Researcher: The target is small ribosomal subunit protein bS16 from Phytoplasma mali, with this sequence: MSVKIRLQRFGKHKKPFYRVVAINSKNSRDGKFLEILGTYEPLLGNINLNTKNIEKWLFYGAVPTLTVKNLINKQNKNNKS

The starting binder is a nanobody: EVQLVESGGGVVQPGGSLRLSCAASGSTDSIYAMYWYRQAAGIERELIATIFSSGNRFYVDSVKGRFTISRDNSENTMYLQMNSLRAEDTGLYYCAAIGDTDYGMYKYWGQGTLVTVSS

This is the structural model for those sequences.
């Protein structure tokens, strides 16, 4: 089983809202997910990630997309300052 | 770039303890996670413990309760406290680090430190 951590598009036409999810790579087309790991609202700049659950999946070999990697880094820098 | 130097390996009797160190230098503020791997002769290198910049720590089952990973950010040093050592813990122990950069993560490796558990 190959698990990815990726964004799932949510919200309306002019107000994008994303969930960050752990997902089996074979199910990515239909949007079924294994776990919700957070949310991202790009217009508001809101990032709300469940850091411990994400890190658990990373430890067990889940592969984040580049966009998710950037969100993790951005939240971590905000938390450190 | 980041450079990693392991130390603390040696020969110890079964049931004994060792503390490994991994000193990081260079662009250490970018480090997102640090890892310990071990490699026994003839076996693939295995991840055994991870500490993330958040402070969260994870272990494989074979070392849970015996090994403790920790990190001292003021000294840029990661530690692996190994208790209740067994012959199967013998191997070359590597530290590794992943940095958080604008364009992705880059994994850095140390040279390894040898741990021998023998009577």
């Amino acid at each position: 089983m190959s698990v990815k951590i990726r964004l799932q598009r949510f919200g309306k036409h002019k107000k994008p809202f994303y969930r960050v999810v752990a997902i089996n790579s074979k199910n990515s087309r239909d949007g079924k997910f294994l776990e919700i790991l957070g949310t991202y609202e790009p217009l508001l700049g809101n990032i709300n990630l469940n850091t411990k659950n994400i890190e658990k999946w990373l430890f067990y070999g889940a592969v984040p997309t580049l966009t998710v990697k950037n969100l993790i880094n951005k939240q971590n820098k905000n938390n450190k300052s | 770039e980041v450079q990693l130097v392991e130390s603390g390996g040696g020969v110890v009797q079964p049931g004994g303890s060792l503390r490994l160190s991994c000193a990081a230098s260079g662009s250490t503020d970018s480090i997102y996670a640090m890892y310990w791997y071990r490699q026994a002769a003839g076996i693939e290198r295995e991840l055994i413990a991870t500490i993330f910049s958040s402070g969260n720590r994870f272990y494989v089952d074979s070392v849970k309760g015996r090994f403790t990973i920790s990190r001292d950010n003021s000294e840029n040093t990661m530690y692996l406290q190994m208790n209740s050592l067994r012959a199967e813990d013998t191997g070359l122990y590597y530290c590794a680090a992943i940095g958080d950069t604008d364009y992705g993560m880059y994994k850095y490796w140390g040279q390894g430190t040898l741990v021998t558990v023998s009577s």

How does it sit on the target?

Modeller: The structures and binding changes here all come from computation, with no laboratory measurement. Numbering runs sequentially along each chain, without an antibody scheme.

The nanobody lies against a helical surface. In CDR2, F58 rests on target E55, K56 and F59, and F52 on target E55 and L58. Binder S54 and N56 hydrogen-bond to target E55, with N56 also touching target K52. Binder T50 and framework L47 meet target F59. In CDR1, Y32 lies against target I72 and N76, while in CDR3, D100 touches target N73 and M105 touches target K69. This design is our first template, the one that substitutions are made on and compared with.

Researcher: What happens with Y32N and F58Y together?

Modeller: The pair is computed to be unfavorable. Asparagine removes the ring that lay against target I72 and N76, and tyrosine adds a hydroxyl to the ring beside target F59. The variant has no reliable pose, and either substitution could be responsible.

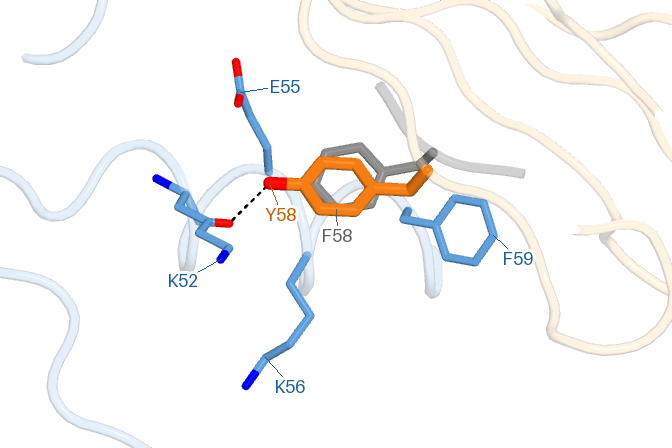
Binder F58Y beside target K52, E55, K56 and F59, with the old side chain gray, the new one orange and target residues blue. Dashes in these pictures mark polar contacts in a single prediction; the text goes by what most predictions agree on, which may be fewer bonds.

Researcher: And F58L with T101Q?

Modeller: This round is also computed to be unfavorable. Leucine keeps binder position 58 hydrophobic but gives up the flat ring, while glutamine lengthens a CDR3 residue that only grazed target N73. The new contacts are too uncertain to describe, and the two effects cannot be separated.

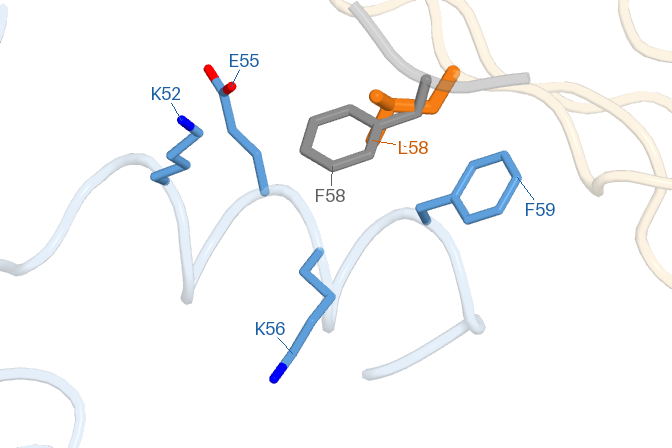
Binder F58L near target E55, K56 and F59.

Researcher: What does F58M do alone?

Modeller: On its own, it is computed to be unfavorable. No dependable pose emerges, but since methionine is also nonpolar, I infer that hydrophobicity is not enough. A rigid ring may fit better against target F59 and the carbon stems of target E55 and K56.

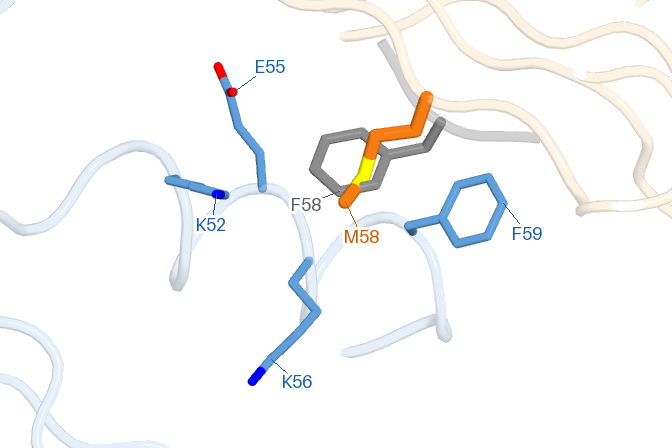
Binder F58M with target E55, K56 and F59.

Researcher: How about F58Q with M105W?

Modeller: The computed effect is unfavorable. A polar amide replaces the CDR2 ring, and a bulky indole replaces the methionine that met target K69. Either might disturb packing, though the variant cannot be placed with confidence.

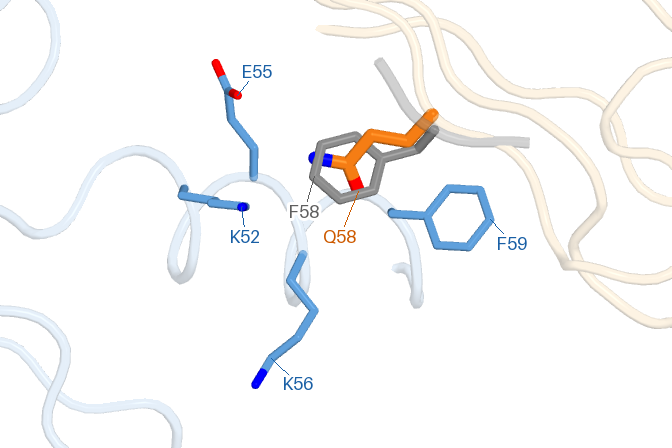
Binder F58Q alongside target E55, K56 and F59.

Researcher: What comes of pairing Y32N with D100I?

Modeller: That combination is computed to be unfavorable. It takes away the aromatic side chain next to target I72 and swaps the acid beside target N73 for a branched hydrocarbon. The pose is uncertain, and the result does not judge either substitution individually.

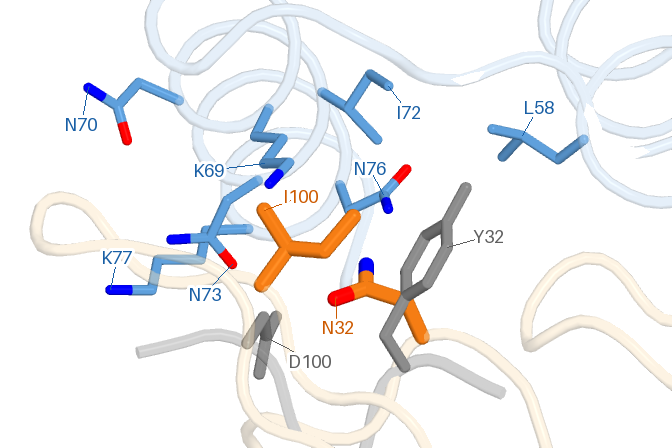
Binder Y32N and D100I among target residues including K69, I72, N73 and N76.

Researcher: And S53A with F58R?

Modeller: Together they are computed to be unfavorable. Binder S53, in CDR2, only brushed target N76 and K80. Arginine at 58 would bring positive charge near target K56 in place of a phenyl ring, a plausible cost that stays a guess without a trustworthy pose.

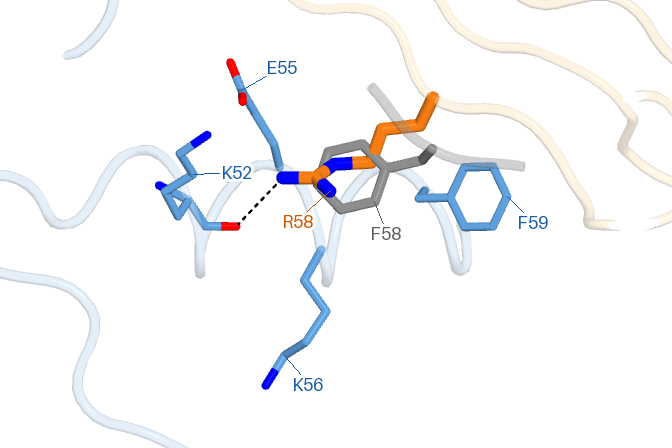
Binder F58R near target K52, E55, K56 and F59.

Researcher: What about N56T and D102R?

Modeller: The prediction is unfavorable. Threonine may not reach target E55 as asparagine did, and arginine reverses the charge of a CDR3 residue at the fringe of target N70 and K77. Neither idea can be checked, because the placement is unresolved.

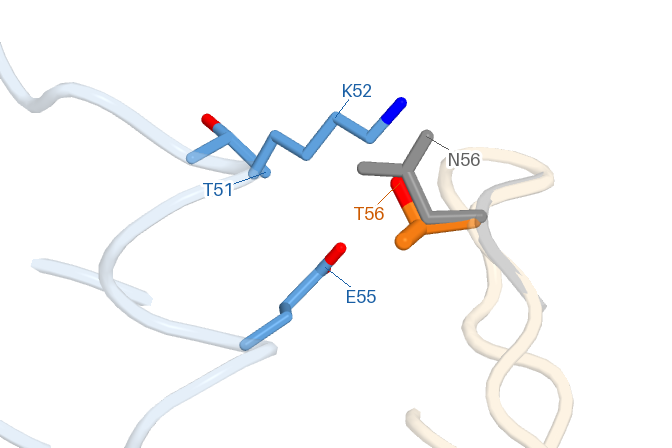
Binder N56T with target T51, K52 and E55, the variant laid onto the template's pose.

Researcher: Suppose F58R comes with F52Y?

Modeller: This pairing is computed to be unfavorable too. It makes both CDR2 rings around target E55 more polar, including the one that touched target L58. There is no reliable pose, and F52Y is not tested apart from the arginine.

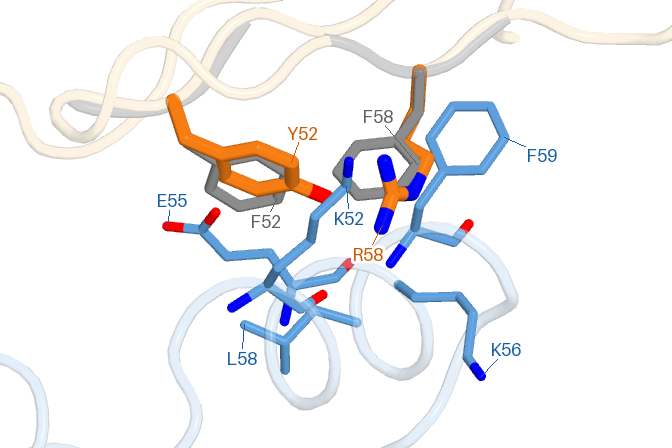
Binder F52Y and F58R with target E55, K56, L58 and F59, the variant overlaid on the template's pose.

Researcher: How does Y32D fare by itself?

Modeller: It is computed to be unfavorable. Its contacts are uncertain, but a short, charged side chain is probably a poor replacement for a ring against nonpolar target I72. The starting design is still the template.

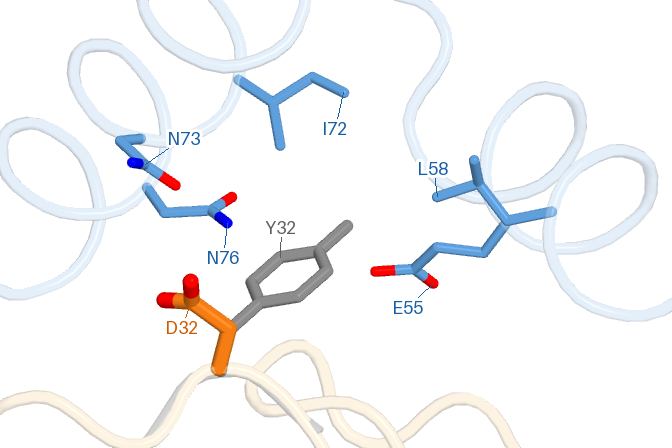
Binder Y32D with target L58, I72 and N76, the variant superimposed on the template's pose.

Researcher: What do G99T and D100I do together?

Modeller: They are computed to be favorable, and both enter the template. Binder position 99 has no consistent target contact before or after. Isoleucine at 100 lies against target N73 as aspartate did, and binder D102 gains a hydrogen bond to that same asparagine. Replacing glycine may restrain CDR3, while isoleucine offers more nonpolar surface. Neither earns the credit alone, and D100I was part of an unfavorable pair with Y32N.

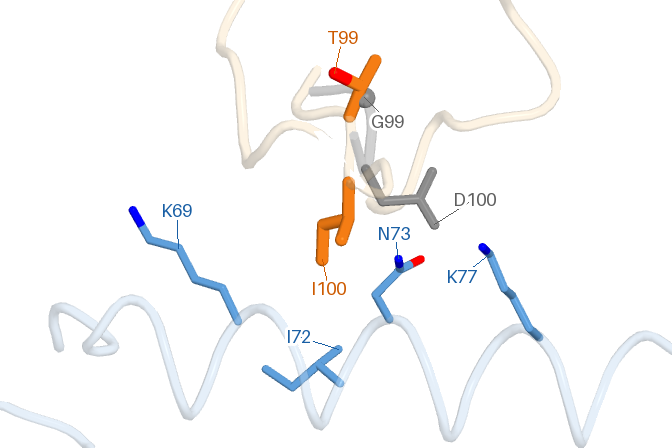
Binder D100I and G99T with target K69, I72, N73 and K77.

Researcher: On that template, what does I98T do?

Modeller: It is computed to be strongly favorable and is carried forward. Neither side chain at binder position 98 holds a steady contact with the target, yet the CDR3 contacts around it change. Binder I100 now reaches target K69, and binder Y103 settles against target L58 and hydrogen-bonds to its backbone. Meanwhile binder D102 loses its hydrogen bond to target N73 and a salt bridge with target K77, and binder M105 leaves target K69.

The effect appears indirect. The smaller, more polar threonine may let the loop adopt a shape whose new contacts outweigh those lost.

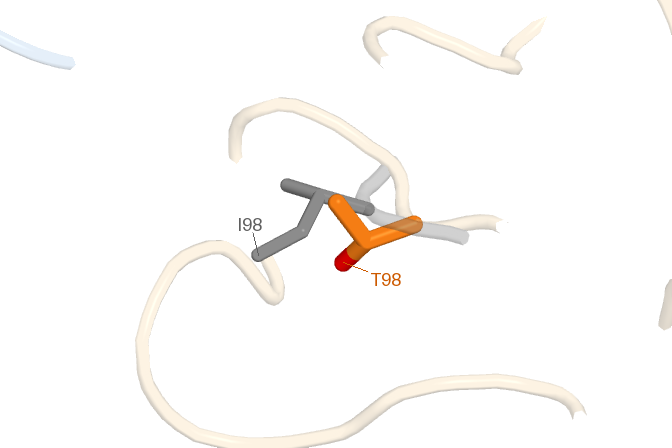
Binder I98T, with no target residue close enough to be drawn.

Researcher: What about Y103I?

Modeller: The computed effect is about neutral, so the template keeps tyrosine. Binder Y103 touched target L58 and P64 and hydrogen-bonded to the L58 backbone. Isoleucine cannot make that bond, but it rests on target L58 and K69 and keeps the bond from its own backbone to K69. Binder T101 gains a backbone hydrogen bond to target K69, while binder I100 loses target I72. These changes seem to balance.

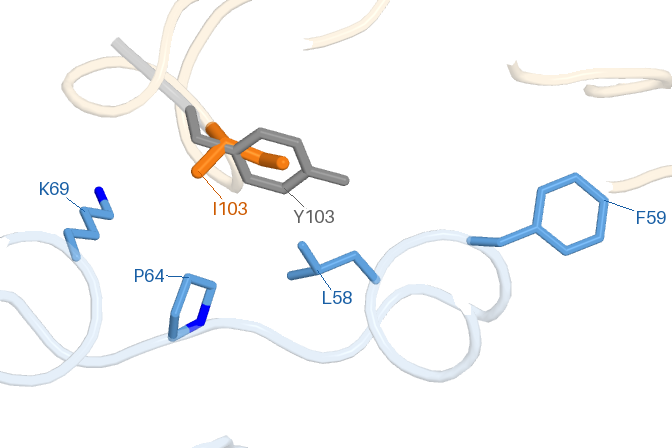
Binder Y103I with target L58, F59, P64 and K69.

Researcher: And Y32N combined with N56Y?

Modeller: That round is computed to be strongly unfavorable. In this template, binder Y32 lies against target L58 and I72, whereas asparagine finds no lasting contact. Tyrosine at 56 touches target T51 and K52 but gives up the hydrogen bond to target E55. Further off, binder I100 loses target K69 and I72, and binder Y103 loses its bond to the target L58 backbone. Both substitutions may contribute.

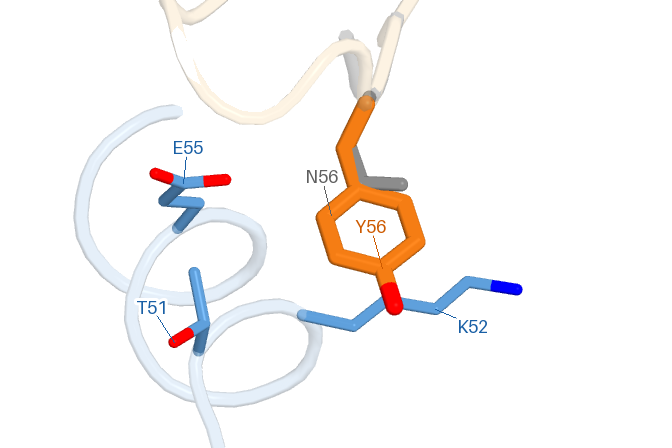
Binder N56Y beside target T51, K52 and E55.

Researcher: How does F58W compare with the template?

Modeller: Tryptophan is computed to be unfavorable. It still meets target K56 and F59 but loses phenylalanine's contact with target E55. Taken with F58M, this suggests that the site favors the size and shape of a phenyl ring, beyond being aromatic or hydrophobic.

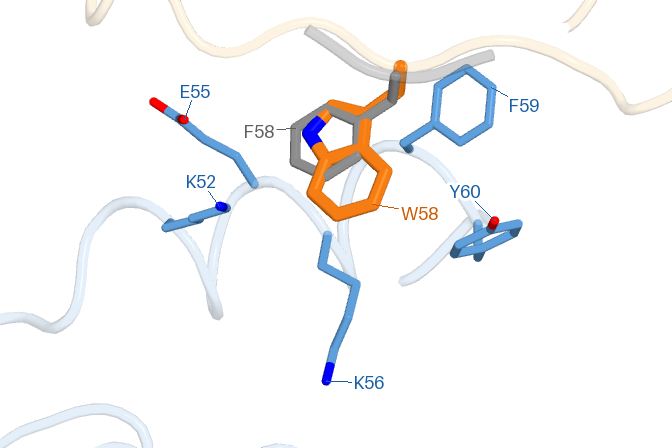
Binder F58W with target E55, K56, F59 and Y60.

Researcher: What happens with T101R and Y103K?

Modeller: The two are computed to be unfavorable. Binder T101 only skimmed target K69, and arginine there makes a backbone hydrogen bond to target N73. Binder D102 also regains its bonds with target N73 and K77. Lysine at 103, however, loses tyrosine's contacts with target L58, P64 and K69, and merely grazes target L66 and N70. The added polar contacts probably fail to repay the lost packing, although neither substitution is isolated.

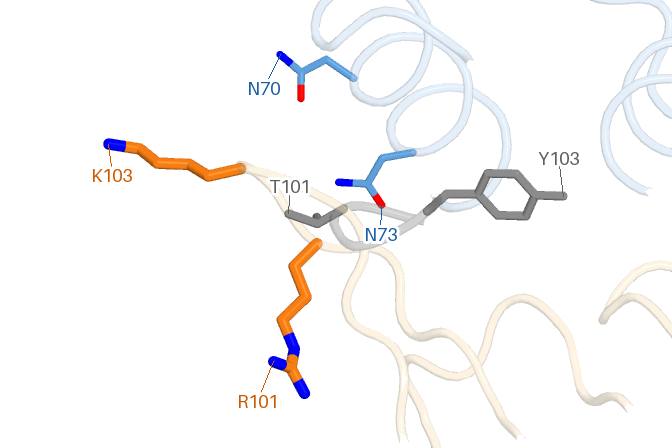
Binder Y103K and T101R with target N70 and N73, the old binder laid onto the new pose.

Researcher: And Y59L together with Y103I?

Modeller: This is computed to make little difference, and the template stays. Binder Y59, in CDR2, lightly touched target F59 and Y60, and leucine just brushes target F59. Isoleucine at 103 again lacks the bond to the target L58 backbone, but covers target L58, P64 and K69 and retains its own backbone bond to K69. Binder V60 picks up target F59, and the binder T101 backbone bonds to target K69. Nonpolar packing at 103 again seems able to stand in for tyrosine.

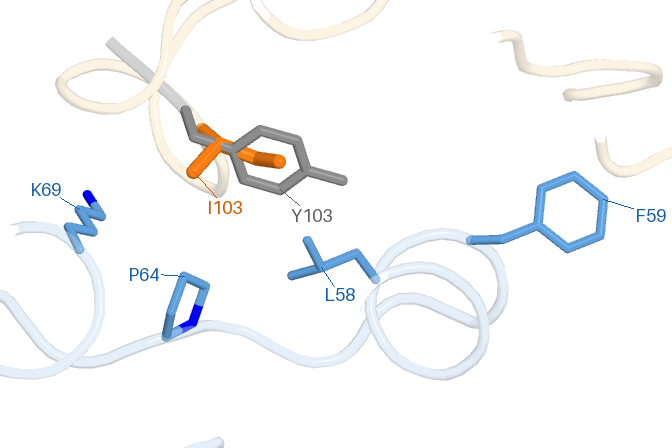
Binder Y103I near target L58, F59, P64 and K69.

Researcher: What does Y32A do?

Modeller: Alanine is computed to be strongly unfavorable. The ring's contacts with target L58 and I72 disappear. Binder I100 also loses target K69 and I72, and binder Y103 loses its bond to the target L58 backbone, with only a contact between binder V60 and target F59 gained. The same CDR3 losses accompanied Y32N with N56Y, which suggests that Y32 both covers the target and supports CDR3.

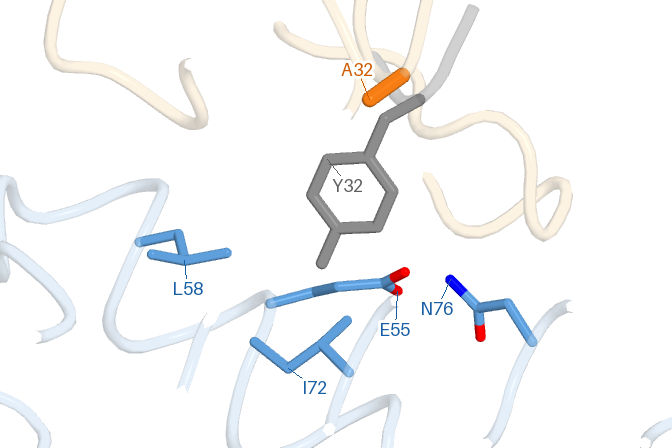
Binder Y32A with target E55, L58, I72 and N76.

Researcher: Which design ranks best overall?

Modeller: The template carrying I98T, G99T and D100I. Its predicted binding is far more favorable than the start's, and its interface is modelled with confidence. Its sequence is: EVQLVESGGGVVQPGGSLRLSCAASGSTDSIYAMYWYRQAAGIERELIATIFSSGNRFYVDSVKGRFTISRDNSENTMYLQMNSLRAEDTGLYYCAATTITDYGMYKYWGQGTLVTVSS

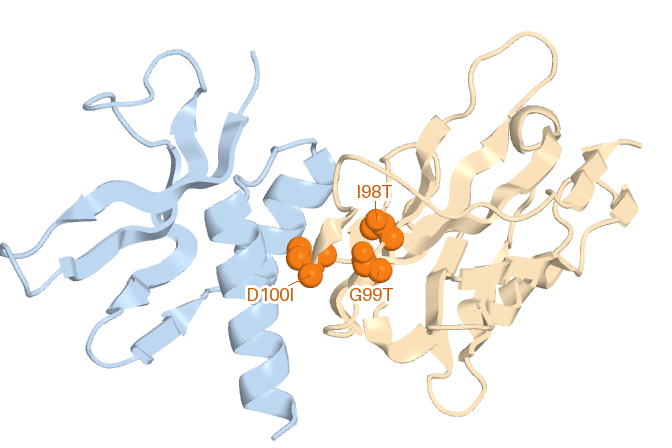
The whole final complex, with the target pale blue, the binder pale orange and the side chains that differ from the start as orange spheres.

Researcher: So what does this target want from a binder?

Modeller: The predictions favor tyrosine at binder position 32 against target L58 and I72, and phenylalanine at binder position 58 against target E55, K56 and F59. The best design also keeps binder L47 and T50 on target F59, binder F52 on target E55 and L58, and hydrogen bonds from binder S54 and N56 to target E55, though none of these is tested alone.

In CDR3, they favor threonine at 98, apparently for loop shape, on top of the T99 and I100 pair, with the isoleucine against target K69, I72 and N73. Binder position 103 appears to need a side chain that covers target L58, and tyrosine and isoleucine serve about equally.

They weigh against small or charged side chains at binder position 32, flexible or larger replacements for binder F58, and trading CDR3 packing around target L58 for polar contacts with target N73 and K77.